# Nanobody mutations against an Imm10 family immunity protein

A tyrosine on a strand of the target meets two loops of the starting nanobody, beside a helical stretch bearing leucine and acidic side chains. The target is an Imm10 family immunity protein from Porphyromonas, possibly a single domain of it. Every structure and binding outcome here is computed, not measured.

Target: MKIKFTANKIAYESNVGENYNMIGFSDNGDDPNQYVIIQKAIAFDPQDIELGMDSYYFEYIDQSNSGYDICRNASANKNGILFELKENAIEGIESIEIVIENSYTIENWEEFKTIFDEIFSDI

Starting nanobody: EVQLVESGGGLVQTGDSLRLSCAASGSTRIFLIMAWFRQAPGKQRELVARVDNNGNTIYADFAKVRFTISRDTAKQTVYLQMSSLRPEDTAVYYCAVTRALTYYWGQGTQVTVSS

Predicted structure:
Amino acid sequence: MKIKFTANKIAYESNVGENYNMIGFSDNGDDPNQYVIIQKAIAFDPQDIELGMDSYYFEYIDQSNSGYDICRNASANKNGILFELKENAIEGIESIEIVIENSYTIENWEEFKTIFDEIFSDI
Amino acid sequence: EVQLVESGGGLVQTGDSLRLSCAASGSTRIFLIMAWFRQAPGKQRELVARVDNNGNTIYADFAKVRFTISRDTAKQTVYLQMSSLRPEDTAVYYCAVTRALTYYWGQGTQVTVSS
């Protein structure tokens, strides 16, 4: 199945002090029906590696639709974002396309894109 | 708020089997990775096995033949079935679980295998 939704709120943050980068997409502000949350530690410790947490965490609407390192490809431009998922990463889902509602949804494109590229740097 | 309760440890003889359980609670969310580690006296803690949300498993070399990890997603519980136990399997066994960028440890359960 190919998922497509329009995001009207996109959150992005790099927090060195708490050791994470994050991006969030929501179709209905703070009360979403459709959302994606992606988080990645800025620095991995040896325990992260041993547990298989040495990549980004990806969640679509429910933690049962989540995993580490589940994207085959991830691309972003000012019109939208496309996540192509690895085979069987999420049952029944091949890709998630997110349409950016308008030019104000991402206030600082350069900051967003920097965080996005750092999260998906190993693809 | 995440609480891990290990059980099933104890004193057994060489050749015995033992089943460890670890129940994870404190959230309605699903844990992605569930794992068993062990630490023998004077040694570093080492991975025994881990299982992801899709049932994919990774085993340490010493565990591949004799140990089986499994999980019950509905109960948020991870198990370690240990067979043909040997004195060198004597250790404190810890469960671990992951959620997003965080991992949580149990307090451990002692397994002692006598000759």

That tyrosine is Tyr68. Numbering runs sequentially along each chain, without an antibody scheme. Each variant carries one mutation in the binder and is compared with the running best, initially the starting nanobody.

## A35I

What happens when Ala35 in CDR1, which grazes target Leu51, grows to isoleucine? Computed binding drops sharply. Ile35 packs against Leu51, but contacts shift elsewhere, with binder Phe37 losing target Glu50 and binder Leu32 losing target Ser66. The extra bulk probably disturbs the fit.

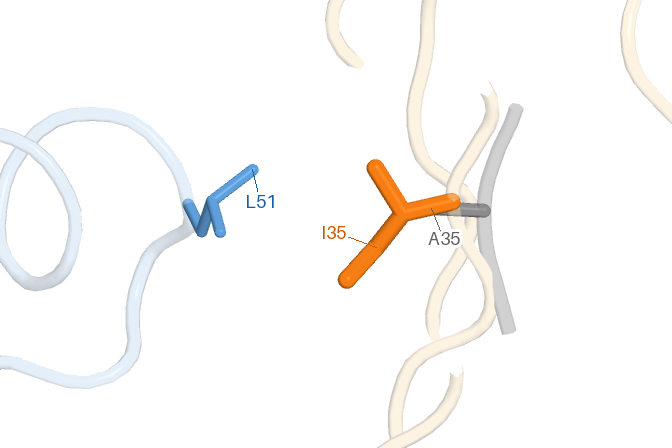
A35I beside Leu51, with the old side chain gray, the new one orange and target residues blue. In every panel, a dashed line is a polar contact in that particular model; the description keeps to bonds found in a majority of the models.

## L32P

Leu32 in CDR1 lies against target Tyr57, Ser66, Gly67 and Tyr68. How does proline fare there? The mutation is predicted to be neutral and is not kept. Pro32 retains only the two tyrosines, suggesting that they supply the packing that matters.

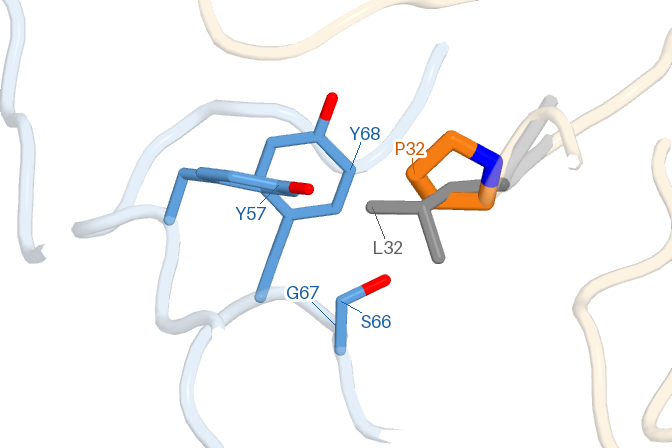
L32P with target Tyr57, Ser66, Gly67 and Tyr68.

## R50H

Arg50 in CDR2 hydrogen-bonds to the backbone of target Glu50 and packs against Leu51. What does histidine do in its place? The variant is predicted to bind more weakly. His50 keeps both interactions, so the contacts do not explain the loss, though arginine's positive charge may suit this acidic helix.

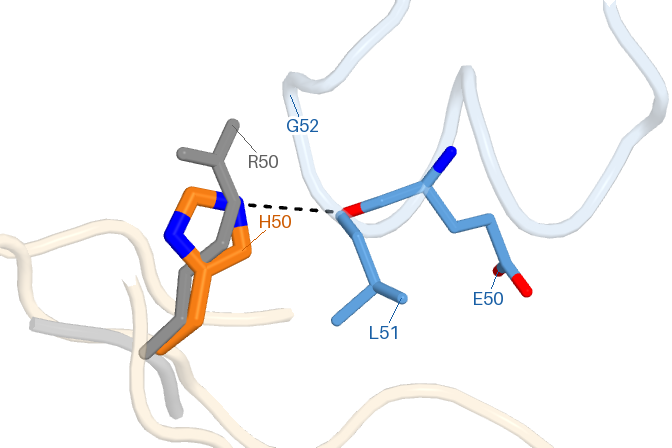
R50H with target Glu50, Leu51 and Gly52.

## I33P

What follows if Ile33, a CDR1 residue resting on target Tyr68, becomes proline? The mutation is predicted to be strongly deleterious, and no reliable complex emerges. Proline removes a backbone NH and restricts the chain, which may distort the base of the loop.

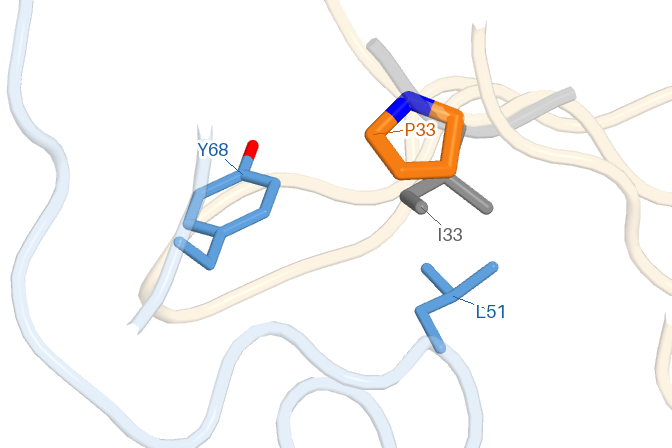
I33P laid onto the earlier design's pose, with target Leu51 and Tyr68.

## L101Q

Leu101 in CDR3 packs against target Gln39 and Lys40. How does polar glutamine compare? Computed binding falls steeply, leaving no dependable binding pose. The position probably needs a nonpolar side chain, since burying an amide is costly without hydrogen-bond partners.

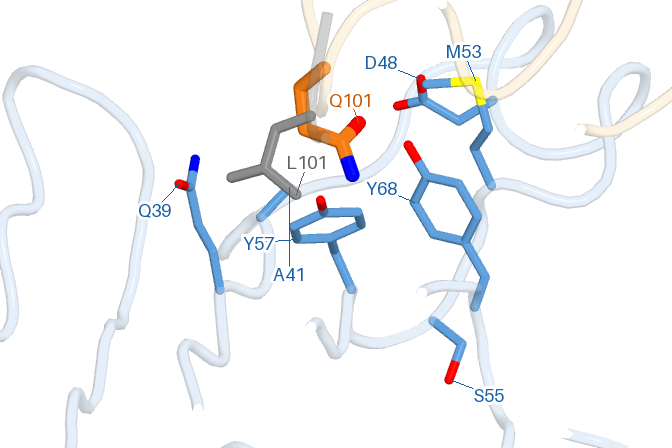
L101Q with target Gln39, Tyr57, Tyr68 and neighboring residues.

## A100V

Ala100 in CDR3 sits against target Tyr57, while its backbone hydrogen-bonds to Tyr68. What comes of valine's two extra methyl groups? They are predicted to impair binding severely, and the nanobody cannot be placed with confidence. A branched side chain may crowd the tyrosines and displace that bond.

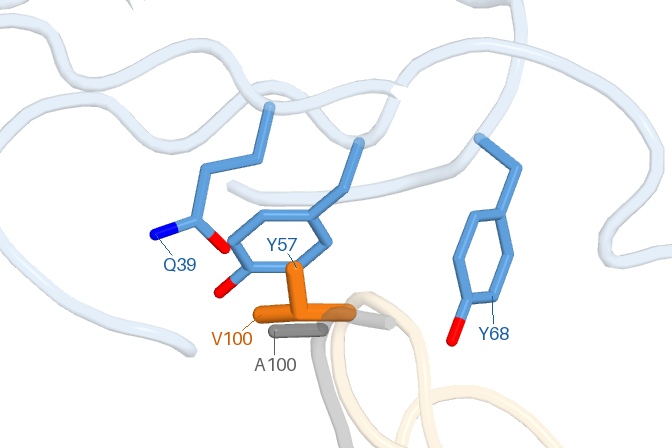
A100V laid onto the earlier design's pose, with target Gln39, Tyr57 and Tyr68.

## I33V

What if Ile33, against target Tyr68, is shortened to valine? This variant is predicted to bind more tightly and becomes the running best. Val33 keeps the contact, while binder Thr28 gains a backbone hydrogen bond to target Gln63 and binder Arg29 a hydrogen bond to target Tyr57. A smaller branched residue may let CDR1 settle without proline's backbone constraint.

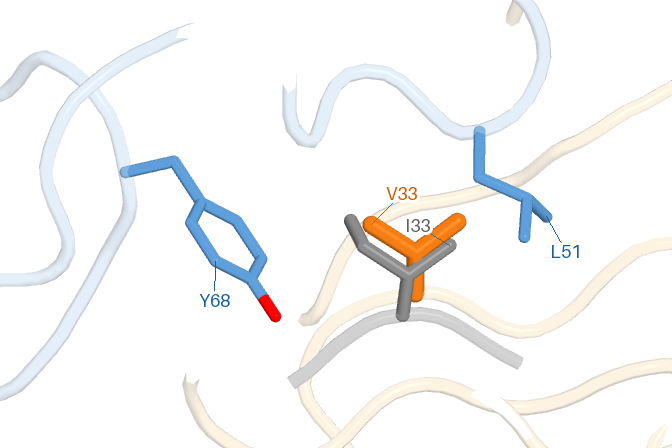
I33V with target Leu51 and Tyr68.

## L101F

With Val33 in place, how does phenylalanine serve at Leu101, beside target Gln39 and Lys40? The variant is predicted to bind far more weakly. Phe101 leaves Gln39 and spreads over target Lys40, Ala41, Phe44, Met53 and Tyr68, and both newly gained CDR1 hydrogen bonds disappear. Taken with glutamine, this suggests that leucine's shape matters alongside its hydrophobicity.

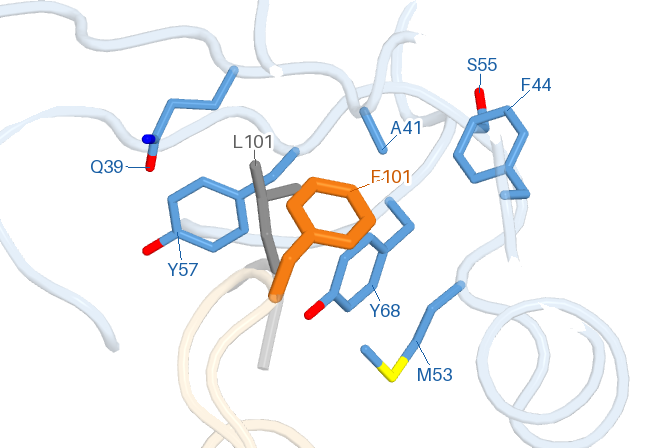
L101F with target Gln39, Ala41, Phe44, Met53, Tyr68 and neighboring residues.

## N53H

Asn53 in CDR2 only brushes target Ser66. What difference does histidine make? Computed binding stays about level, and asparagine remains. His53 hydrogen-bonds to the Ser66 backbone, but a bond at the rim may merely replace one with water.

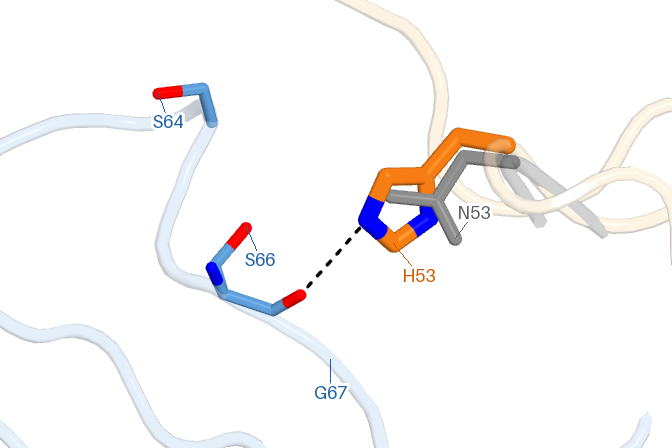
N53H with target Ser64, Ser66 and Gly67.

## N54D

Asn54 in CDR2 lightly touches the target loop at Asn88 and Ala89. What does aspartate's charge bring? A large decline in computed binding follows. Asp54 makes no lasting target contact. So little is lost locally that the cause is unclear, although repulsion from this acid-rich target is plausible.

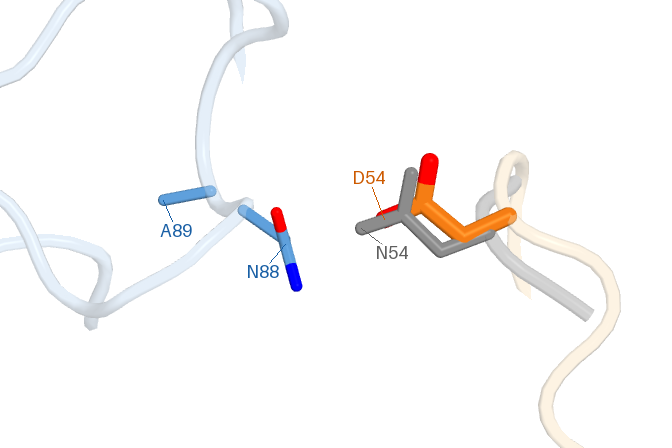
N54D with target Asn88 and Ala89.

## T98D

Thr98 in CDR3 packs against target Leu51 and Met53 and hydrogen-bonds to Tyr68. How is aspartate received? It is predicted to be highly deleterious, with no trustworthy pose. Threonine offers both a methyl and a hydroxyl, whereas aspartate would likely bury a charge against nonpolar side chains.

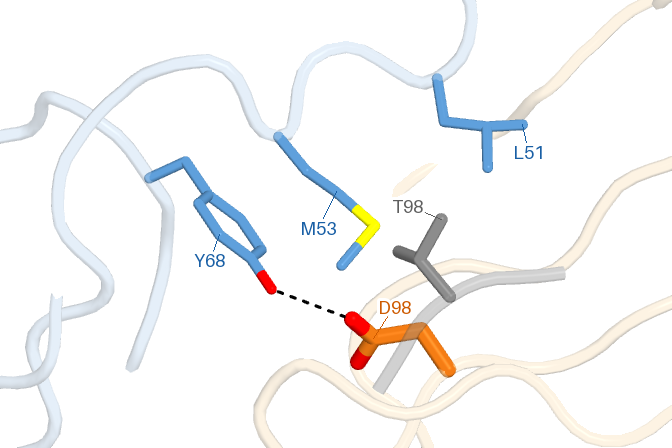
T98D with target Leu51, Met53 and Tyr68.

## A96Q

Ala96, at the base of CDR3, just reaches target Leu51. What happens with the longer glutamine? Computed binding goes down heavily, and no convincing complex forms. There may be little room here, especially for a polar group.

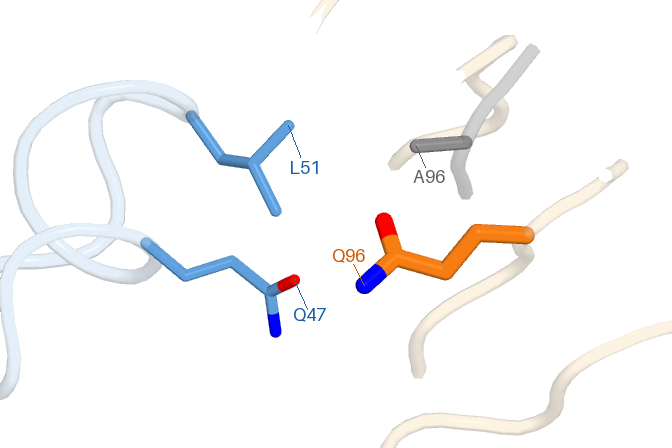
A96Q with target Gln47 and Leu51.

## L32W

Binder Leu32 now contacts target Tyr57, Gly67 and Tyr68. What is the effect of tryptophan? It is predicted to impair binding greatly. Trp32 trades Tyr57 for Ser66, both CDR1 hydrogen bonds gained with Val33 vanish, and binder Arg29 loses its salt bridge to target Glu59. Compact proline kept both tyrosines, so the large ring probably pushes the loop out of place.

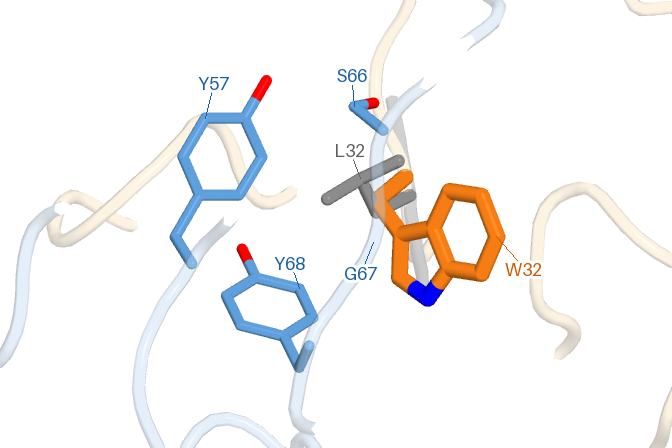
L32W with target Tyr57, Ser66, Gly67 and Tyr68.

## R50S

What if binder Arg50, bonded to the backbone of target Glu50 and lying against Leu51, shrinks to serine? The variant is predicted to bind much more weakly. Ser50 loses the hydrogen bond and scarcely reaches Leu51, while binder Thr28 and Arg29 lose polar contacts. Serine seems too short to hold the helix.

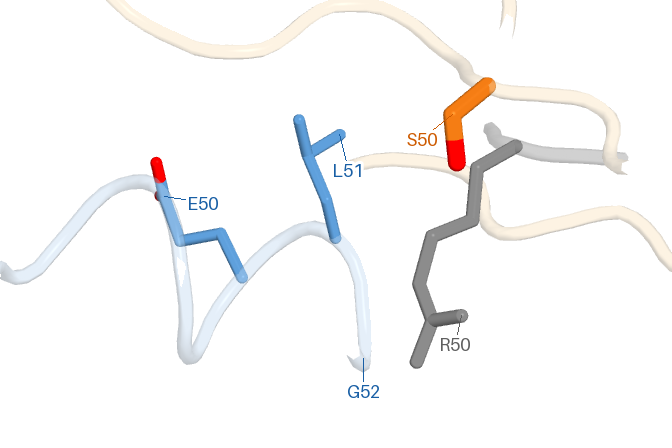
R50S with target Glu50, Leu51 and Gly52.

## N54Q

How does glutamine compare with binder Asn54, at the edge of target Asn88 and Ala89? Predicted binding is essentially unchanged, so the running best stands. Gln54 skims target Ser64 and Ala89, and binder Asn53 gains a hydrogen bond to the target's Ser66 backbone. Tolerance of another neutral amide suggests that aspartate's problem is its charge.

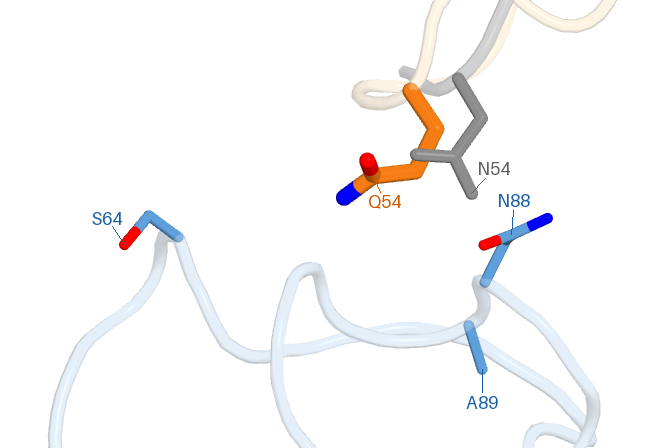
N54Q with target Ser64, Asn88 and Ala89.

## R50F

What does phenylalanine make of binder Arg50's hold on target Glu50 and Leu51? Computed binding is far lower. Phe50 makes only glancing contact with either and cannot donate a side-chain hydrogen bond. Histidine keeps that bond and costs less than serine or phenylalanine, so a donor with enough reach appears important.

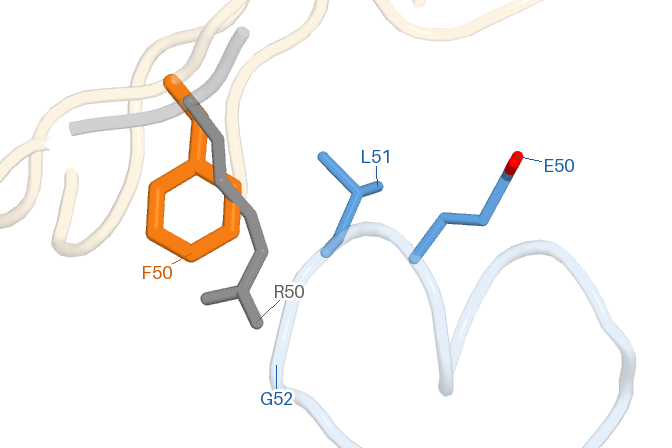
R50F with target Glu50, Leu51 and Gly52.

## Y103K

Tyr103 in CDR3 hydrogen-bonds to target Asp45 and packs against Gln47, Leu51 and Met53. What changes with lysine? The mutation is predicted to improve binding and joins Val33 in the running best. Lys103 keeps that packing and forms salt bridges with target Asp45 and Asp48, while binder Arg50 gains a hydrogen bond to the target's Leu51 backbone. Lysine's hydrocarbon stem probably substitutes for the ring while its charged tip complements the acids.

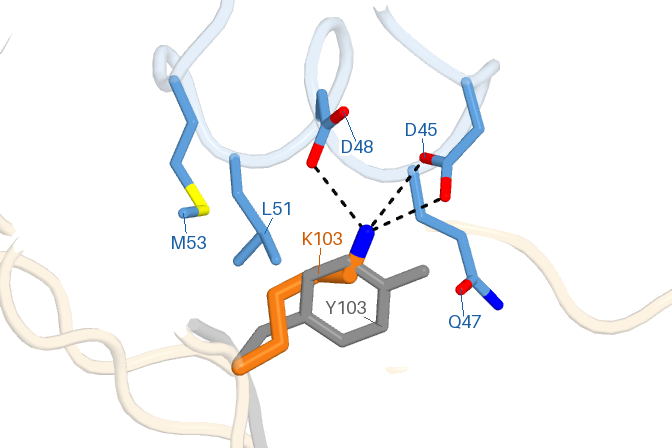
Y103K with target Asp45, Gln47, Asp48, Leu51 and Met53.

## T102S

Thr102 in CDR3 has only a faint contact with target Met53. What does trimming it to serine do? The change is predicted to be neutral and is not carried forward. Ser102 touches Met53 just as lightly, suggesting that the methyl adds little. Binder Arg50's bond to the target's Leu51 backbone lapses without evident cost.

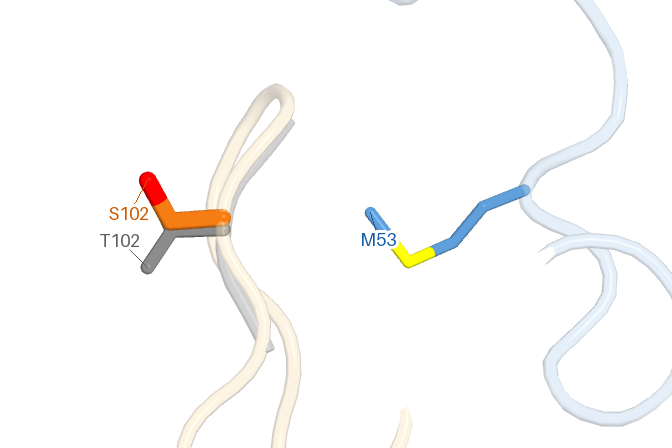
T102S with target Met53.

## The resulting design and what the target favors

The best design overall carries I33V and Y103K. It is predicted to bind far more tightly than the starting nanobody, with a confidently modelled interface.

Final nanobody: EVQLVESGGGLVQTGDSLRLSCAASGSTRIFLVMAWFRQAPGKQRELVARVDNNGNTIYADFAKVRFTISRDTAKQTVYLQMSSLRPEDTAVYYCAVTRALTKYWGQGTQVTVSS

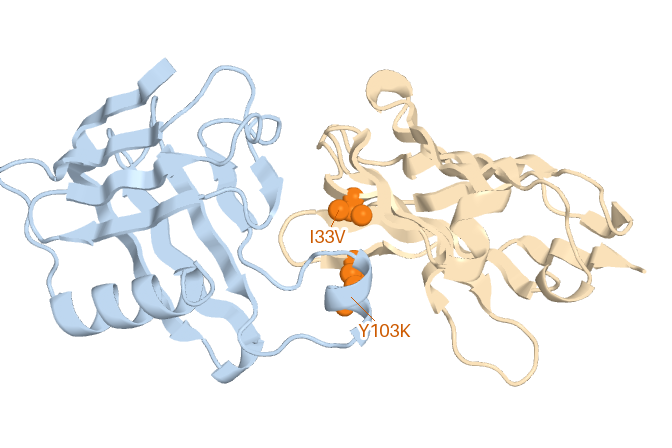
The final complex, with the target pale blue, the binder pale orange and side chains that differ from the start as orange spheres.

At the target's Tyr57 and Tyr68, the predictions favor compact nonpolar binder residues: leucine or proline at 32, valine at 33 and alanine at 100. Binder Thr98 links Tyr68 to target Leu51 and Met53, and binder Leu101 suits the surface at target Gln39 and Lys40. Binder Arg29 and Ile30 pack against target Gln63, although the polar contacts of Thr28 and Arg29 do not persist in the final model.

Along the acidic helix, the predictions favor long, positively charged binder side chains: Arg50 against target Leu51, and Lys103 reaching target Asp45 and Asp48. The framework's Phe37, Leu47 and Trp105 add packing there. Binder positions 53, 54 and 102 tolerate the uncharged polar swaps tried.

The predictions argue against extra bulk at binder positions 32, 35, 96 and 100, proline at 33, glutamine or phenylalanine at 101, aspartate at 54 or 98, and replacing Arg50. Extra contacts count for little when they appear to unsettle the surrounding fit.